Client: One glutamate on my target, a peptidase from Pseudomonadota, pairs with two binder arginines at once. The target sequence is: MNEQAINIAIVRWLNDVVIGLNLCPFAGKPTGENRVRIFISPATDDELLLQDLRREMELLDEKSASEIETTLVVIPHHLHDFFDYNQFLNWAEKMIKRNGWTGVYQLATFHPDYCFAGAEPDDAENLTNRSPYPILHVIREASLEKALQFYEGIDAVPDNNKKCVESLSMEQKRKLFPYLIDN

My starting design, a 94-residue minibinder, is: GIGQRALELVKELRAIASNERFSERSREFFLEARHFLLKKLFNLFSQSLEDLRRSIEELLRRVEEYYREHSGEMSEEERRAARFVRRRLREILS

This is the structural model for those sequences.
Amino acid sequence: MNEQAINIAIVRWLNDVVIGLNLCPFAGKPTGENRVRIFISPATDDELLLQDLRREMELLDEKSASEIETTLVVIPHHLHDFFDYNQFLNWAEKMIKRNGWTGVYQLATFHPDYCFAGAEPDDAENLTNRSPYPILHVIREASLEKALQFYEGIDAVPDNNKKCVESLSMEQKRKLFPYLIDN
Amino acid sequence: GIGQRALELVKELRAIASNERFSERSREFFLEARHFLLKKLFNLFSQSLEDLRRSIEELLRRVEEYYREHSGEMSEEERRAARFVRRRLREILS
């Protein structure tokens, strides 16, 4: 797998889906200001991935939000199974707590086979979180709180996002989610 | 709505969790409460308001249990903070 090809796929997904469909209030400004770090993890198992994740959070400790607002940890070689991905989150949360990062960093989740609790795998609402590769999105809680401080209409967000992806035609889905067609 | 009111509580929890006159146990509890709530608010971009409501109900149970189990060890200021958070969570759910 070519690292440059993976990076291109992630950048396209970020611009076309996340920002383009307005699914995340935090993506546009940091992306336009080159403050979103894309880290492609070479990890092939849980231990190596946990080490990568810890090191990426240590990097966020060293860098200001004006340098790196947030990090996408892309996982092309591990956690292909969504169940395994969810199980890994337990280890990641323990690592966050052990390092004193509770209240500092949190994780948002994206996966090619993402399925919300209570949803069916084929439900269109799952598309909001279906990415080209498994991703752990490391978010500074300070950045999140700042972005949400003046956010209007937060109560409408879940329904708006669901309606947005449910309204997509098959042609639009093919263009926006080319990485899911081979399913 | 429930999301906006929960966001206001996150701001209030910041001051509560950083009160140096509180015991380490209470500061950690309120820090965890703030972390939990902020995480569930961000989940609104991928989950439902019903999920947020259920999470707030769980947090209310945790606060009520914390108060019941530890109120005798708390200062009056700590008890007031716990009762404040409990009241705000009940108001958010009403």

Consultant: That glutamate is E145, and its partners are R14 on binder helix 1 and R34 on helix 2. All the structures and outcomes we discuss are computed predictions, untested by experiment. Each mutant is built on and compared with the incumbent, the best design so far.

Client: Is G1N/L38Q/L44F a gain-of-affinity combination?

Consultant: No, it reduces predicted affinity. Originally, binder L38 rests against target E141 and L144, L44 against I154 and P158, and G1 only grazes D155. The mutant has no reliable bound arrangement, and no single substitution can be blamed.

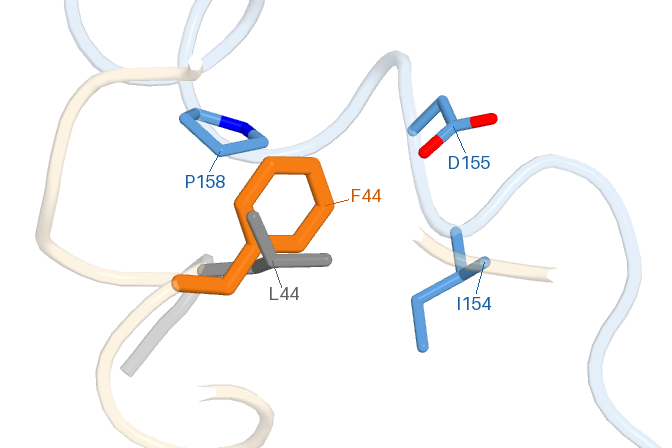
L44F near target I154, D155 and P158, with the old side chain gray, the new one orange and target residues blue. Throughout, dashed lines are the polar contacts of just the one model drawn; the discussion ignores those that don't recur across predictions.

Client: Does K11Y improve binding to the target?

Consultant: No, it's predicted to be roughly neutral. On helix 1, tyrosine keeps lysine's contact with target Q149 and adds hydrogen bonds to the backbone of E145 and Q149. These bring no clear benefit, so lysine stays.

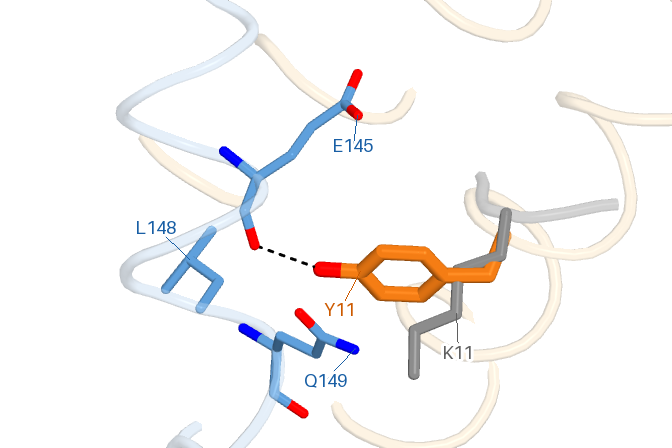
K11Y beside target E145, L148 and Q149.

Client: If F45T were the only difference from the incumbent, would binding remain the same?

Consultant: Yes, modelled binding stays about level. This helix 2 ring touches target P25, L148, Y151 and V157. Threonine keeps only V157 and the hydrogen bond from its own backbone to N161. The contacts don't explain why losing so much packing costs so little. The incumbent keeps F45.

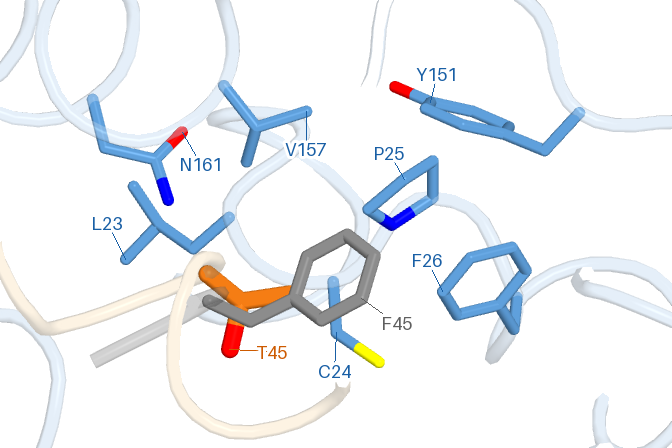
F45T among target P25, Y151, V157 and N161.

Client: Is S46W a gain-of-affinity substitution?

Consultant: No, predicted affinity is essentially unchanged. At the end of helix 2, serine touches target F116, while tryptophan also reaches C24, F110 and N129. There seems to be room for bulk but no reward for it, and serine stays.

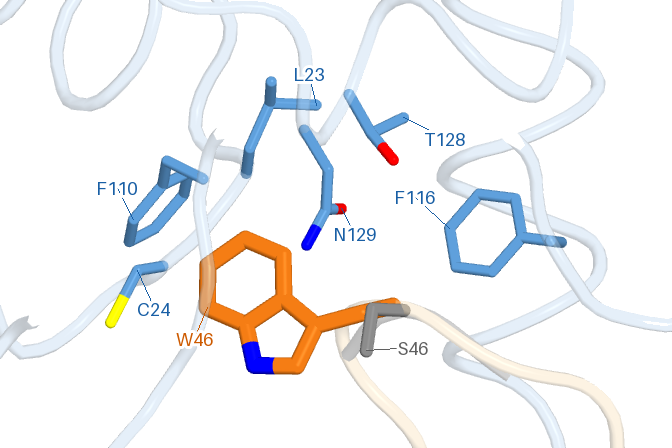
S46W near target C24, F110, F116 and N129.

Client: Does A81D improve binding?

Consultant: No, it's roughly neutral in the prediction and isn't kept. Neither residue at this helix 4 position makes lasting contact with the target, which probably explains why the added charge matters little.

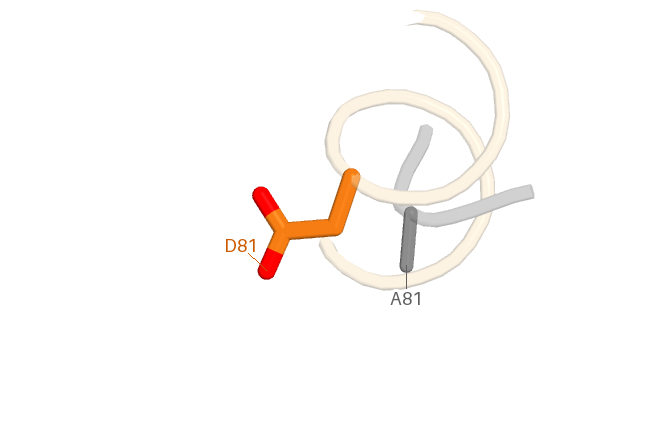
A81D, with no target residue close enough to draw.

Client: With L7I alone, would binding remain the same?

Consultant: Yes, it's expected to stay much the same. Isoleucine on helix 1 preserves leucine's contact with target L148 and adds I154. Either hydrophobic shape appears to suit this nonpolar patch, and the starting design remains the incumbent.

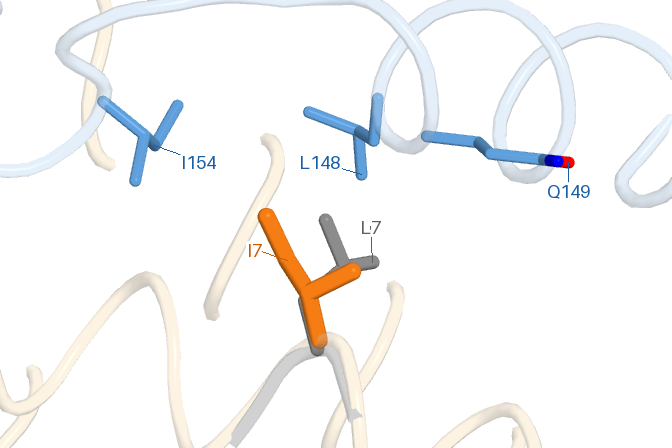
L7I beside target L148, Q149 and I154.

Client: Is R34Y a gain-of-affinity substitution?

Consultant: Yes, predicted affinity improves greatly, and this mutant becomes the incumbent. Arginine forms salt bridges with target E141 and E145. Tyrosine instead lies against both glutamates and G103, and hydrogen-bonds to E145. Binder V10 and R14 also gain packing against E145, and binder E32 against T102. Glutamate has a nonpolar stem as well as a charged tip, and a ring bearing a hydroxyl plausibly suits both.

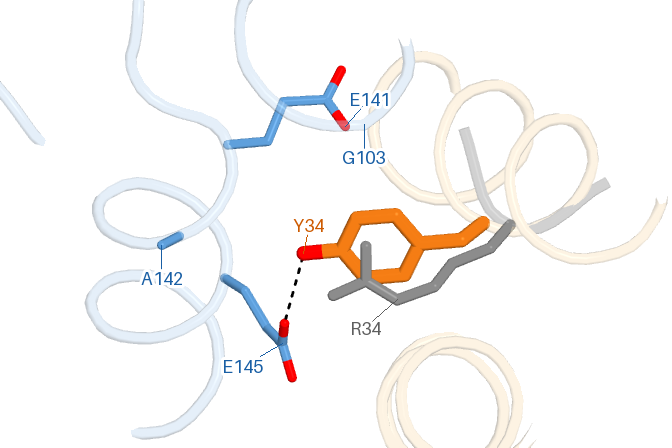
R34Y near target G103, E141 and E145.

Client: Does E20P improve binding to the target?

Consultant: No, the computed effect is roughly neutral. Neither residue in this binder loop engages the target steadily. The loop seems to tolerate proline's rigidity, but the substitution isn't carried forward.

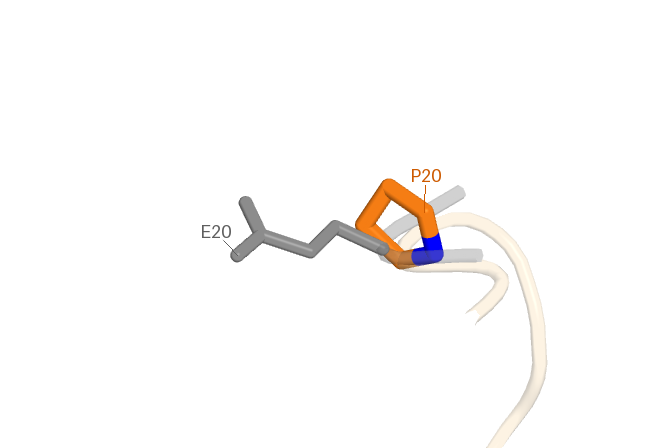
E20P, with no target residue within drawing distance.

Client: If Y34T were the only difference from the incumbent, would binding remain the same?

Consultant: No, predicted binding falls sharply. Threonine holds none of tyrosine's contacts with target G103, E141 and E145. Binder R14, L31 and E32 also lose packing against E145, G103 and T102, respectively. A hydroxyl on so short a side chain apparently cannot reach.

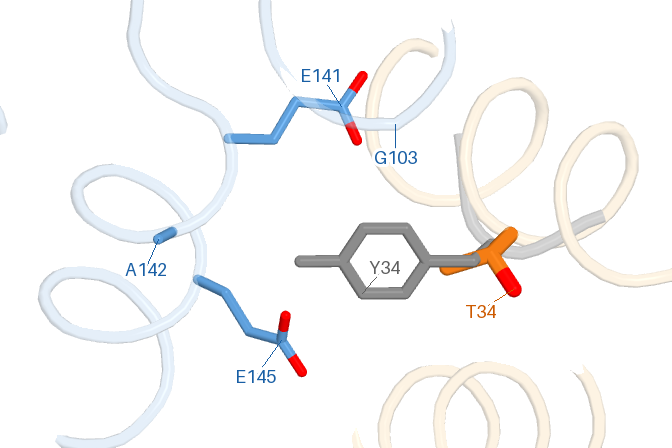
Y34T near target G103, E141 and E145.

Client: Is L31T a gain-of-affinity substitution?

Consultant: No, it reduces predicted affinity, so the incumbent stands. Leucine on helix 2 covers target T102 and G103, whereas the smaller, more polar threonine touches only T102. Binder E32 also loses contact with T102, and binder K39 its salt bridge to E93. The thinner packing may account for the decline.

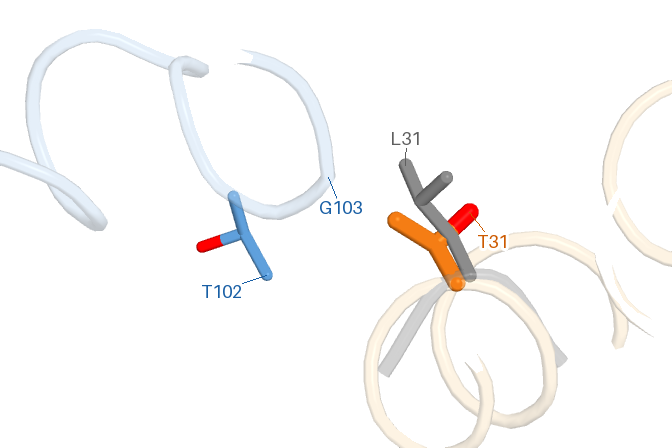
L31T beside target T102 and G103.

Client: Does Y34L improve binding?

Consultant: No, it makes modelled binding far worse. Leucine only brushes target E145, and its side chain cannot hydrogen-bond. Binder R14, L38 and F42 lose packing against target E145, L144 and P25, respectively. With arginine, threonine and leucine all faring much worse, I infer that this position benefits from tyrosine's combination of reach, flat surface and polar tip.

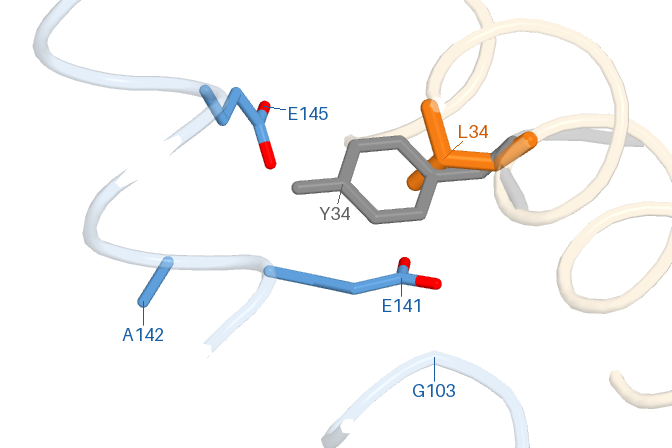
Y34L near target G103, E141 and E145.

Client: If L31T/L41V/E65R were the only differences from the incumbent, would binding remain the same?

Consultant: No, it's predicted to increase, and all three join Y34 in the new incumbent. Binder T31 again touches only target T102, and K39 again loses its bridge to E93. On helix 2, V41 skims target L148 and I154 just as leucine does, while position 65 on helix 3 has no stable target contact either way. Since L31T alone is unfavorable, one or both companions presumably compensate, but the contacts don't show how.

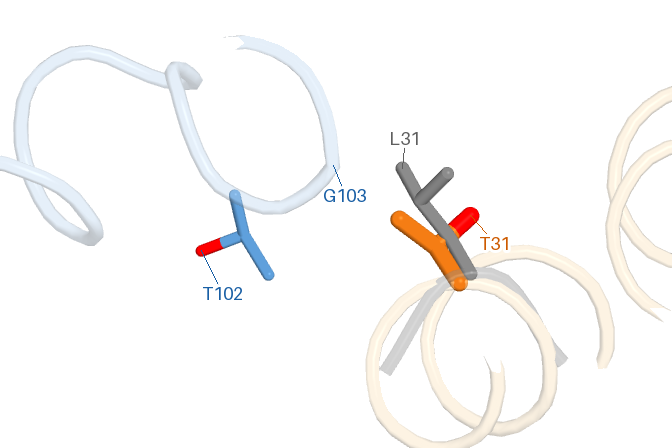
L31T, one of the three substitutions, beside target T102 and G103.

Client: Is F45D a gain-of-affinity substitution?

Consultant: No, predicted affinity drops steeply, and the mutant can't be placed on the target with confidence. In the incumbent, F45 nestles among target P25, L148, Y151, I154 and V157. Uncharged threonine is tolerated here in the starting design, so burying a negative charge is a likelier problem than losing the ring.

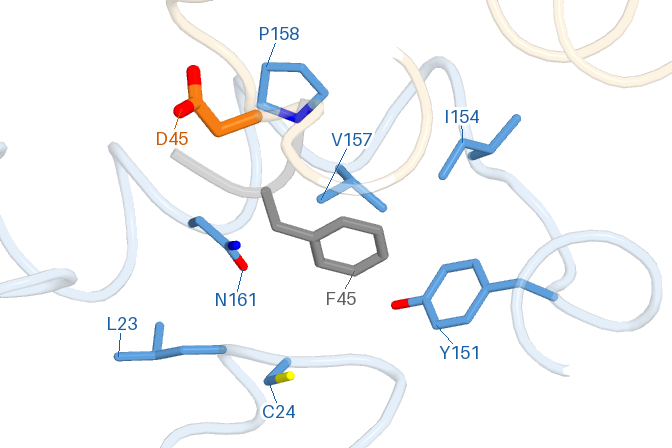
F45D laid onto the earlier design's pose, near target Y151, I154, V157 and N161.

Client: Does R14E improve binding to the target?

Consultant: No, it makes predicted binding much worse. Arginine lies along target E145 and forms a salt bridge with it, whereas glutamate puts two negative charges close together, probably causing repulsion. Binder V10, T31 and E32 lose contacts too. Gains elsewhere, including binder K39's restored bridge to E93, evidently don't compensate.

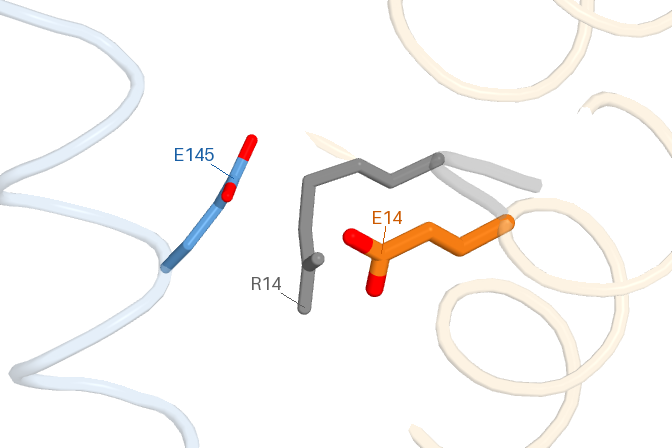
R14E beside target E145.

Client: With H35R/L38H/S46Y, would binding remain the same?

Consultant: No, it's expected to decrease greatly, with no trustworthy bound structure to inspect. Along the incumbent's helix 2, H35 touches target T102 and Q106 and hydrogen-bonds to E141, L38 meets E141, L144 and E145, and S46 meets F116. As in G1N/L38Q/L44F, L38 turns polar, which makes it a suspect, but neither mutant isolates it.

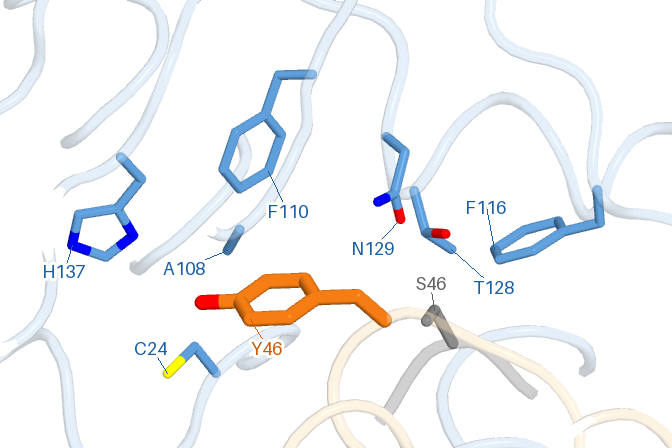
S46Y near target C24, F110, F116 and N129.

Client: Is K11V a gain-of-affinity substitution?

Consultant: Yes, predicted affinity improves, and valine is kept. In this incumbent, K11 hardly reaches target E145 and Q149, while valine sits against both. A compact nonpolar group may settle there better than flexible lysine. Tyrosine's neutral result suggests that added contact alone isn't enough, though that comparison uses the starting design.

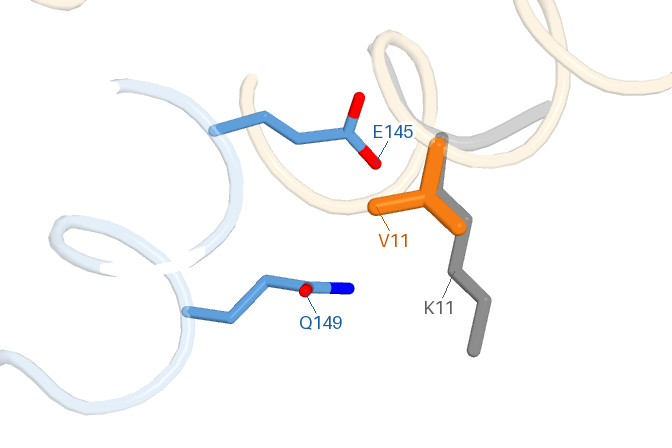
K11V beside target E145 and Q149.

Client: Which design comes out best overall?

Consultant: The one carrying K11V/L31T/R34Y/L41V/E65R, which is predicted to bind far better than the start. Its sequence is: GIGQRALELVVELRAIASNERFSERSREFFTEAYHFLLKKVFNLFSQSLEDLRRSIEELLRRVERYYREHSGEMSEEERRAARFVRRRLREILS

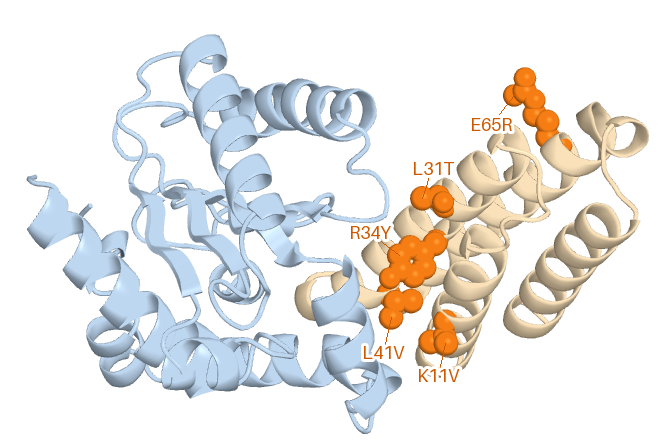
The whole final complex, with the target pale blue, the binder pale orange and side chains that differ from the start as orange spheres.

Client: What does this target want from a binder?

Consultant: The predictions favor surrounding target E145 with tyrosine at binder position 34 for packing and a hydrogen bond, arginine at 14 for opposite charge, and valine at 11 for close nonpolar contact.

The favored design also keeps hydrophobic L7, L38, F42, L44 and F45 against the target surface that includes P25, L144, L148 and I154. Its polar links run from binder E32 to K97, H35 to E141, K39 to E93, and the backbone of residues 2 to 4 to D155, though no mutant isolates their value. T31 is supported only in company with V41 and R65.

The predictions argue against a negative charge at 14 or 45, against threonine, leucine or a return to arginine at 34 and, less certainly, against a polar residue at 38. The extra contacts offered by L7I, K11Y and S46W bring no clear predicted gain.